# Designing a minibinder for a Thermococcus toxin

The target, a toxin from Thermococcus: MNPYQLMKLIHSKNVEFIETVHFQNRLAGRDIPHDWIRRVFTNPQGIVGIIQQDEIGEKFLLYYSLDGDKDLVIVVKARQFKSKVRLTLITAYLQEKRRRMREDGK

The starting binder: NKKVELRLEFVRNALEVLEIVGSSKKTKRLVKRIRKRIARAVKKMSDEELLKELKKLEKIVNKALRKYGVFIIVPRSQ

Predicted complex (target, then binder):
């Protein structure tokens, strides 16, 4: 799967997602409200970026813009089947918006 | 050609993302223009020429996505 295709599937609501106990513990330990995770997938207009982390297209970072200077970053493993994608939510964290990927440095 | 087919898929999917996040008439005209360029290129260009054209078009679409504040990163080996 490529990140353009993943963005399309999220916006068309062709996503199933799975939260593990590990993921839930990570949210609690970082004081991340669980409903922010739901918001990413119910209101995907806030997704500002997708980074493919691996060569085979199974691991991605999703960047969701929050109010203020932070993004919610969600690490997912993606498995496509038919016209849908199943996302296993691995972890999530907050990151300063200034740390987003930048293409043209010097 | 497998490289051409992969790059064509990337550009087509990137255009769909741009239609989703962009709402202006200017964006809609850009998408329509790029789709026409793809159709002409597929019909007229060799595989080597087409691959260069598709990479150029992908850069144009990504630049437009960044104007809407959206970034999408693919590993360079793709």
């Amino acid at each position: 799967m490529n990140p353009y295709q993943l963005m399309k599937l999220i916006h068309s609501k062709n996503v199933e997602f799975i939260e593990t106990v590990h993921f839930q513990n990570r949210l609690a330990g970082r004081d991340i409200p669980h409903d922010w995770i739901r918001r990413v997938f119910t209101n995907p207009q806030g997704i500002v970026g997708i980074i493919q982390q691996d060569e085979i297209g199974e691991k991605f970072l999703l960047y969701y813009s929050l109010d203020g200077d932070k993004d919610l970053v969600i690490v997912v493993k993606a498995r496509q089947f038919k016209s849908k994608v199943r996302l296993t939510l691995i972890t999530a964290y907050l990151q300063e918006k200034r740390r987003r990927m930048r293409e043209d440095g010097k | 050609n497998k490289k051409v087919e992969l790059r064509l898929e990337f550009v087509r999917n990137a255009l769909e993302v741009l239609e989703i996040v962009g709402s202006s008439k200017k964006t809609k005209r850009l998408v329509k223009r790029i789709r026409k360029r793809i159709a002409r290129a597929v019909k007229k260009m060799s595989d080597e020429e087409l691959l260069k054209e598709l990479k150029k078009l992908e850069k144009i679409v990504n630049k437009a996505l960044r104007k809407y504040g959206v970034f999408i990163i693919v590993p360079r080996s793709q």

All structures and effects described here come from a prediction model rather than measurement, and real binding may differ.

## The binder's strand and the helices beside it

What happens when I72T/S77I alters the binder's strand and the loop after it? The design severely underperforms in silico against the template, the best design so far, which for now is the starting binder. I72 lies against the target's P3 and Y4, and S77 hydrogen-bonds to its E55. After the substitutions, the model cannot place the binder reliably. A weaker hydrophobic contact or the missing serine hydroxyl could be responsible.

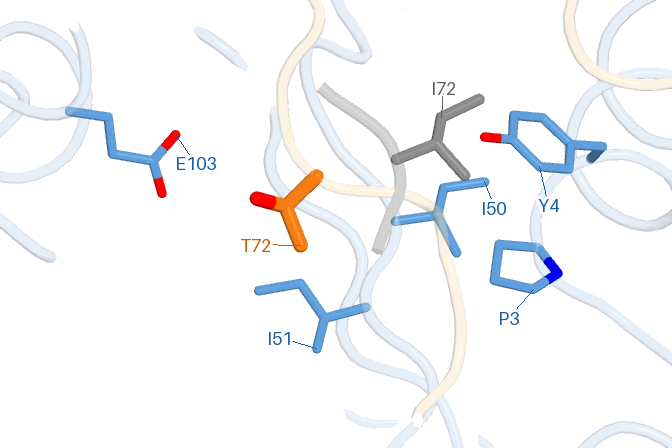
I72T near target P3, Y4 and I50, with the old side chain in gray, the new one in orange and target residues in blue. Only one of the repeated predictions is pictured each time, with dashes for its possible hydrogen bonds; some don't hold up in repeat predictions, and the text doesn't count them.

How does E16D/F71T fare? The modelled interface deteriorates sharply, leaving no dependable binding arrangement. E16, in the binder's first helix, forms a salt bridge with target K8, and aspartate retains that charge. F71, on the strand, makes backbone hydrogen bonds with target V48 and I50 while its ring meets V48, G49, I51, Y63 and R100. Threonine probably covers too little of that surface.

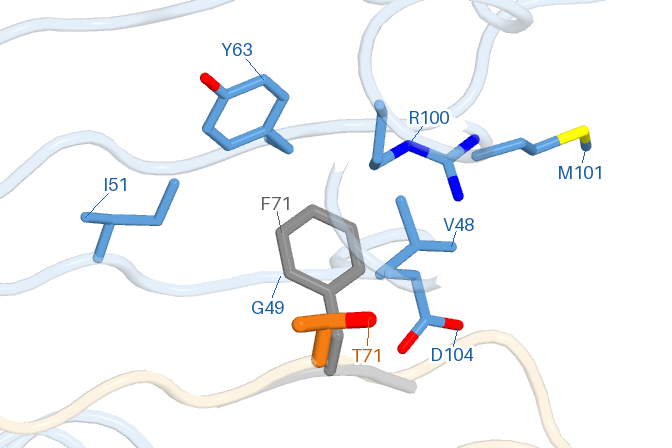
F71T with target V48, I51, Y63 and R100.

What about N62M/I72S? It also underperforms by a wide margin. In the template, N62 in the binder's third helix touches and hydrogen-bonds to target Y4, which I72 also contacts. Methionine lacks the asparagine amide, serine offers little hydrophobic surface, and the binder's position becomes uncertain. Both designs with a small polar residue at 72 fare badly, though each carries a second substitution.

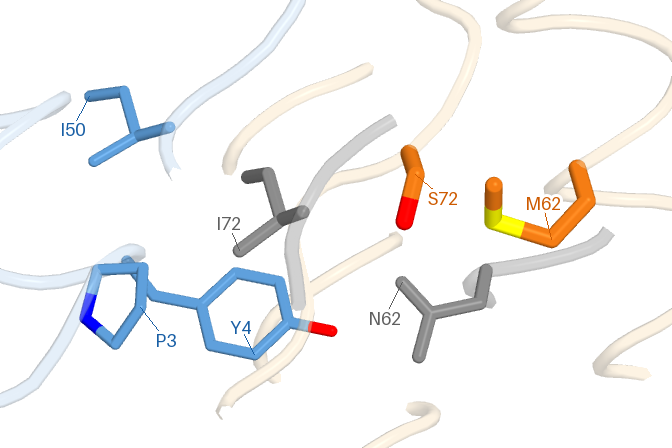
I72S and N62M beside target P3, Y4 and I50.

What does E16I/V17F do to the binder's first helix? The modelled interface deteriorates greatly, and no reliable complex emerges. Isoleucine cannot reproduce the salt bridge from E16 to target K8. V17 sits against target Y4 and M7, where phenylalanine may be too bulky. Either could explain the result.

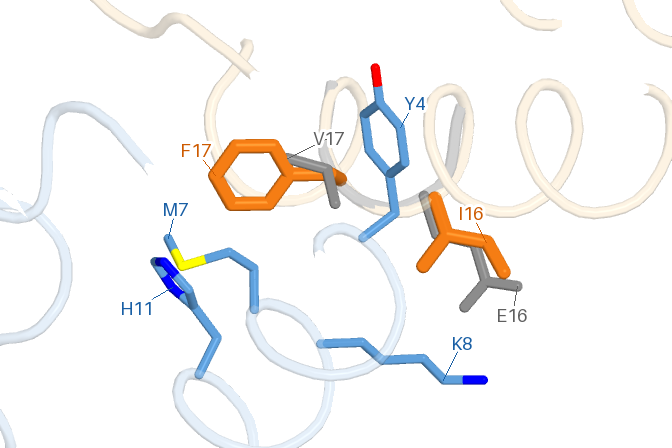
V17F and E16I facing target Y4, M7, K8 and H11.

And E9D/N62F? This design falls far below the template in silico, with its placement unresolved. E9, in the first helix, only grazes target N2 and Q5, so shortening it seems the smaller change. Phenylalanine at 62 adds bulk and gives up the hydrogen bond to target Y4, making it the likelier cause.

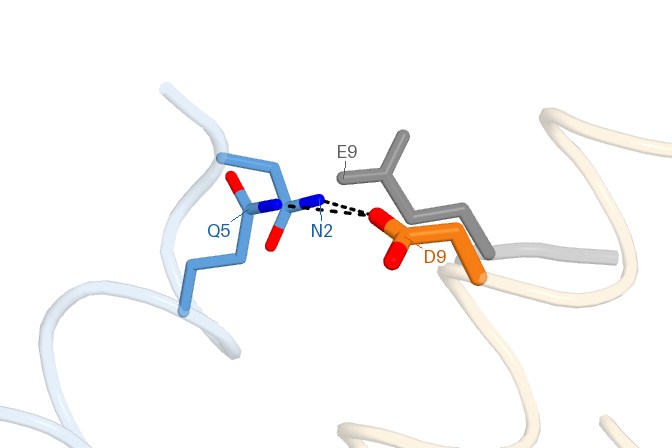
E9D near target N2 and Q5.

How does the binder respond to E9G/F71V? It underperforms heavily, again without a trustworthy fit. Glycine removes a marginal contact at 9 and may loosen the helix. Valine is hydrophobic and suits a strand, but it probably cannot span the target surface from V48 to Y63 and R100 as F71 does.

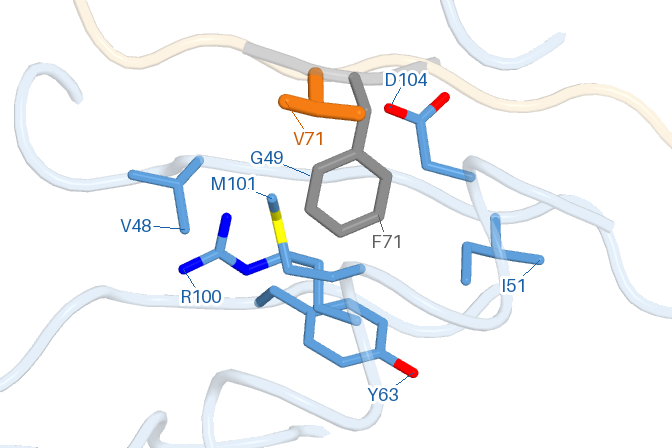
F71V with target V48, G49, I51 and Y63.

What comes of two prolines, E58P/V74P? The design performs about as well as the template in silico, and the template stays. E58, in the third helix, touches and hydrogen-bonds to target Y4, whereas P58 has no stable contact. Just past the strand, V74 rests on target P3, while P74 only brushes P3 and Q52. Binder Q78 also loses its hydrogen bond to the backbone of target E55. These contacts appear dispensable, unless a benefit from proline offsets their loss.

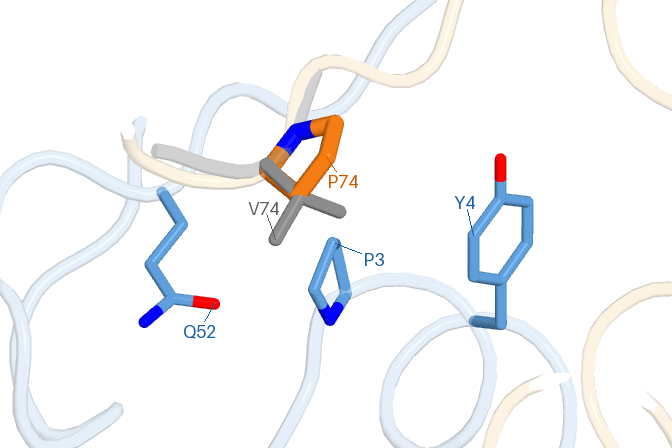
V74P beside target P3, Y4 and Q52.

Where does N62D/F71M lead? The modelled interface deteriorates drastically, and the model finds no convincing placement. Aspartate resembles asparagine in size but brings a negative charge beside target Y4. Methionine offers the target's strand a flexible chain in place of F71's flat ring. Every replacement tried at 62 or 71 accompanies a large decline, which suggests that both residues matter, although neither is tested alone.

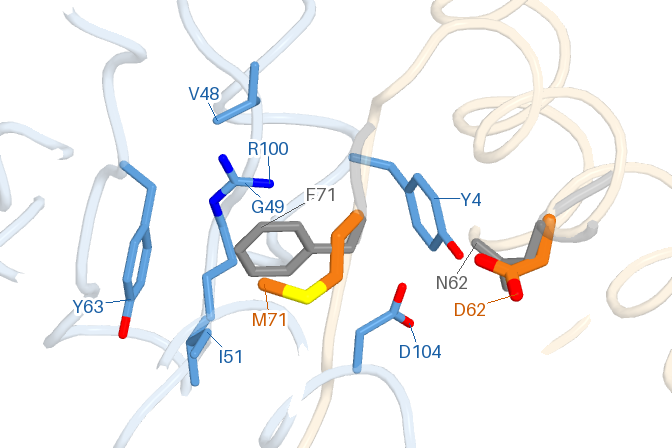
F71M and N62D with target Y4, V48, I51 and Y63.

## The loop after the strand and the contacts with target K8

What if two earlier substitutions meet as E16D/V74P? The modelled interface improves, and this design becomes the template. D16 keeps the contact and salt bridge with target K8, P74 rests on target P3 as valine did, and binder I72 now also reaches target M7. Proline may stiffen the end of the strand in a useful position, though the credit cannot be divided. Since D16 is tolerated here, F71T looks the likelier cause of the decline with E16D/F71T.

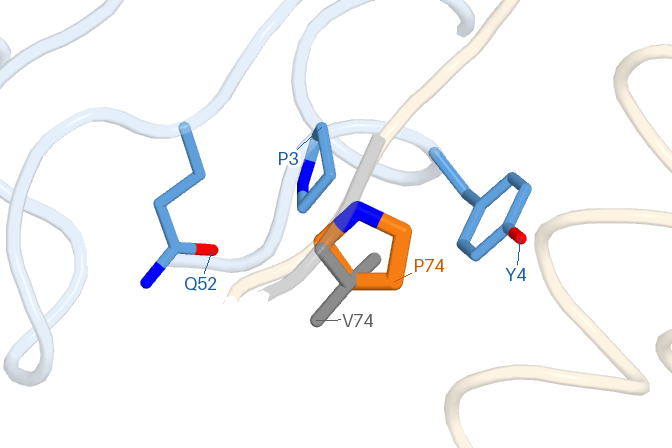
V74P with target P3, Y4 and Q52.

What does P75A do on its own, one step further along the loop? It outperforms the template in silico and is carried forward. P75 lies against target Q52. Alanine keeps that contact and adds a hydrogen bond to Q52 through its own backbone. Proline lacks a backbone NH, so restoring one plausibly extends the pairing between the binder's strand and the target's.

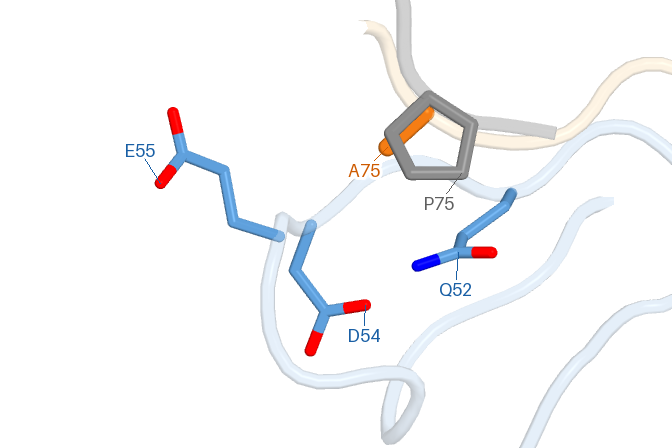
P75A near target Q52, D54 and E55.

How does N13S/K44T compare? The modelled interface improves, and both substitutions join the template. N13, in the first helix, touches target Y4 and Q5 and hydrogen-bonds to K8. Serine keeps the contacts with Y4 and Q5 but drops the bond. Position 44, in the second helix, has no lasting target contact before or after. The contacts do not explain the gain, but they suggest that the bond from N13 is unnecessary.

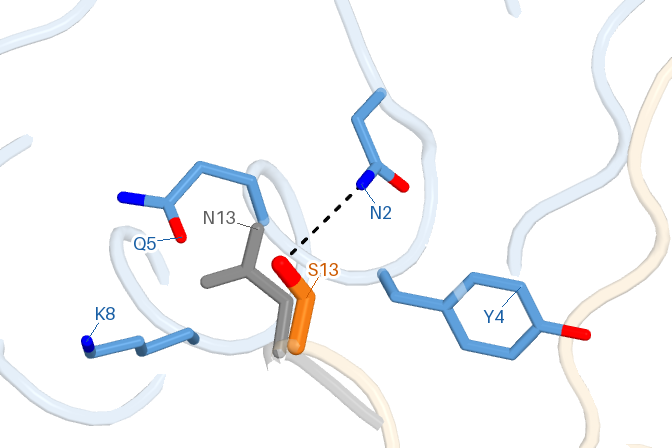
N13S with target N2, Y4, Q5 and K8.

## The third helix and the edges of the site

What is the effect of E58D/R66E in the third helix? The design underperforms in silico, so the template stands. The shorter D58 loses E58's contact and hydrogen bond with target Y4, and E66 loses R66's faint contact with target M101. Binder E9 gains a hydrogen bond to target Q5, but binder N62 no longer sits snugly against Y4. Because E58P/V74P gave up the bond from 58 without a net cost, the charge reversal at 66 or the looser N62 may matter more.

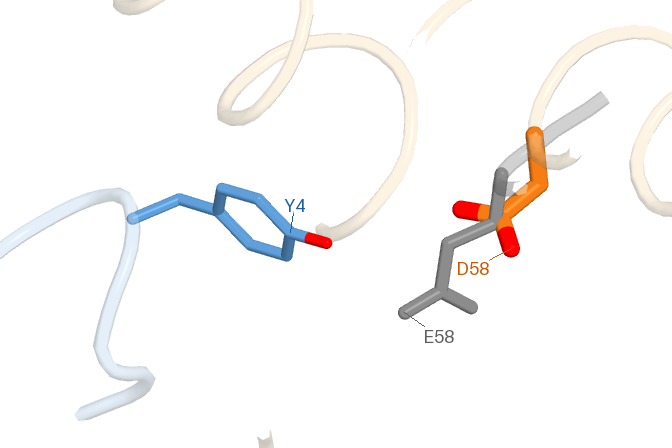
E58D beside target Y4.

What about V21N/R66K, which retains the positive charge at 66? The modelled interface deteriorates steeply. V21, in the first helix, skims target H11, and R66 skims M101, but neither replacement holds a contact. Again E9 gains a bond to target Q5 and N62 loses its close fit against Y4. These modest shifts hardly explain so large a decline. Asparagine, which is polar and poorly suited to helices, may unsettle the binder itself.

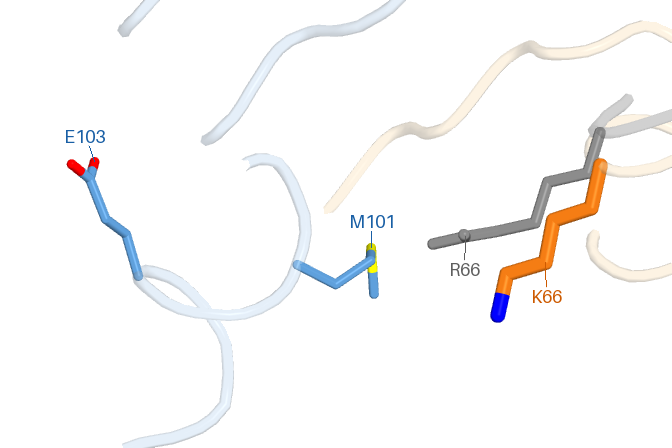
R66K near target M101 and E103.

How do the binder's loops take G69Q/S77A? The design underperforms the template in silico and is set aside. Position 69, just before the strand, only grazes target V48 with either residue, while alanine at 77 loses serine's slight contact with target E55. Binder N62 once more loses its close fit against target Y4. Glycine may allow a turn that positions the third helix and the strand together, but that is only an inference.

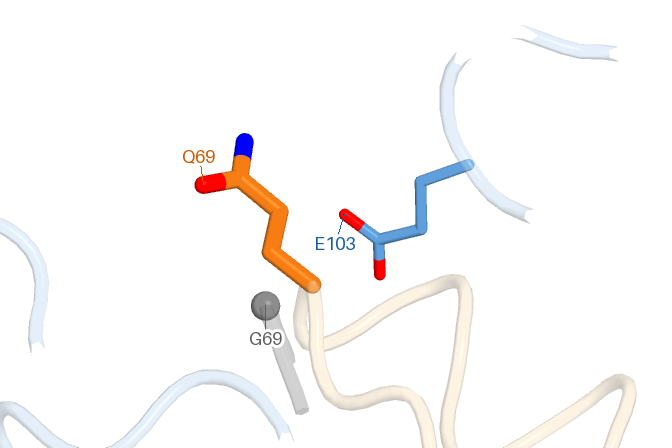
G69Q with target E103.

## The surface around target Y4

What follows from F10A/R76W? It outperforms the template in silico and takes its place. F10, in the first helix, touches target N2 and Y4, whereas alanine touches only Y4. In the loop, R76 brushes target D104 and G105, but tryptophan lies lightly against N2 and Y4 instead. Binder Q78 gains a hydrogen bond to the backbone of target Q52, and binder I20 loses contact with target K8. Removing one ring may make room for the other, though neither substitution is tested separately.

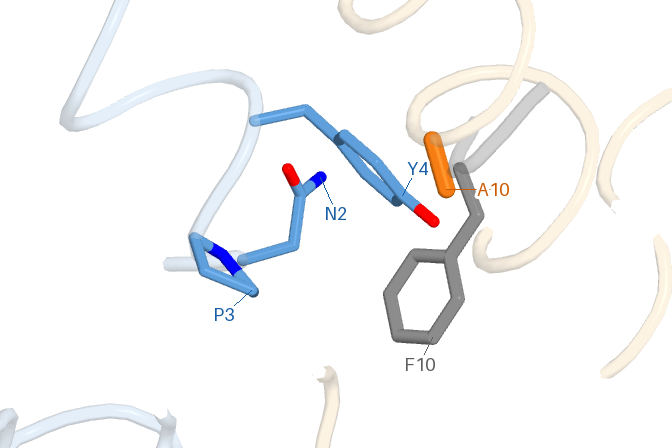
F10A beside target N2, P3 and Y4.

And A14Y/V21I in the first helix? The modelled interface deteriorates dramatically, with no credible placement of the binder, so the template is retained. A14 sits directly against target Y4, where tyrosine probably has no room. V21I is a milder enlargement at the fringe near target H11, although both designs that alter V21 fare badly.

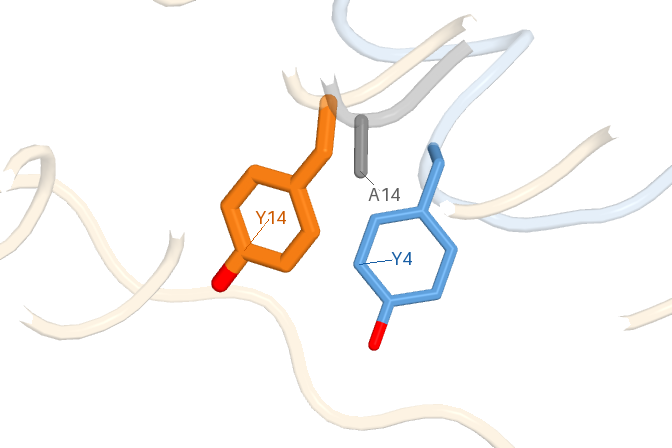
A14Y facing target Y4.

## What this target favors

The best design carries F10A/N13S/E16D/K44T/V74P/P75A/R76W. It far outperforms the starting binder in silico, and its interface is predicted with confidence.

Its sequence is: NKKVELRLEAVRSALDVLEIVGSSKKTKRLVKRIRKRIARAVKTMSDEELLKELKKLEKIVNKALRKYGVFIIPAWSQ

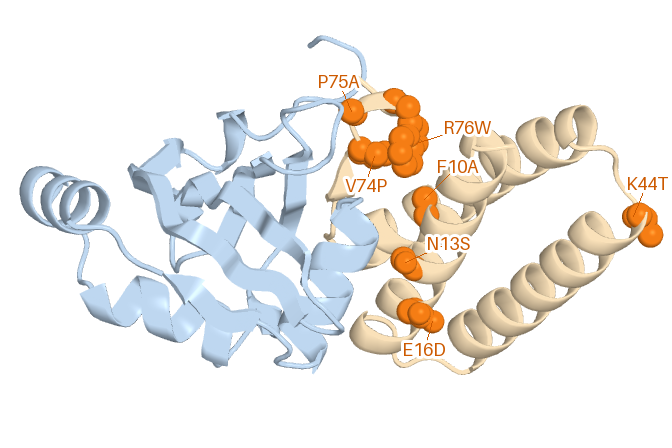
The whole final complex, with the target in pale blue, the binder in pale orange and side chains that differ from the start as orange spheres.

The predictions favor a binder that pairs a strand with the target's V48 to Q52 while surrounding target Y4. On that strand, binder F71 and I73 supply backbone hydrogen bonds. Position 71 appears to need a broad aromatic ring, and 72 a hydrophobic side chain facing target P3, Y4 and M7. Proline suits 74, while alanine at 75, the only substitution tested alone, provides a further backbone bond to target Q52.

Around target Y4, the predictions favor small binder residues at 10, 13 and 14, a compact hydrophobic one at 17, and a neutral amide at 62, with tryptophan at 76 accompanying the alanine at 10. An acidic residue at 16 complements target K8. The hydrogen bond from binder E58 appears less critical.

They argue against bulky rings at 14 and 17, small polar residues at 71 and 72, and replacing F71 or N62. Binder V21, R66 and G69 also seem best left alone despite their light contacts, though all these cautions rest on paired substitutions.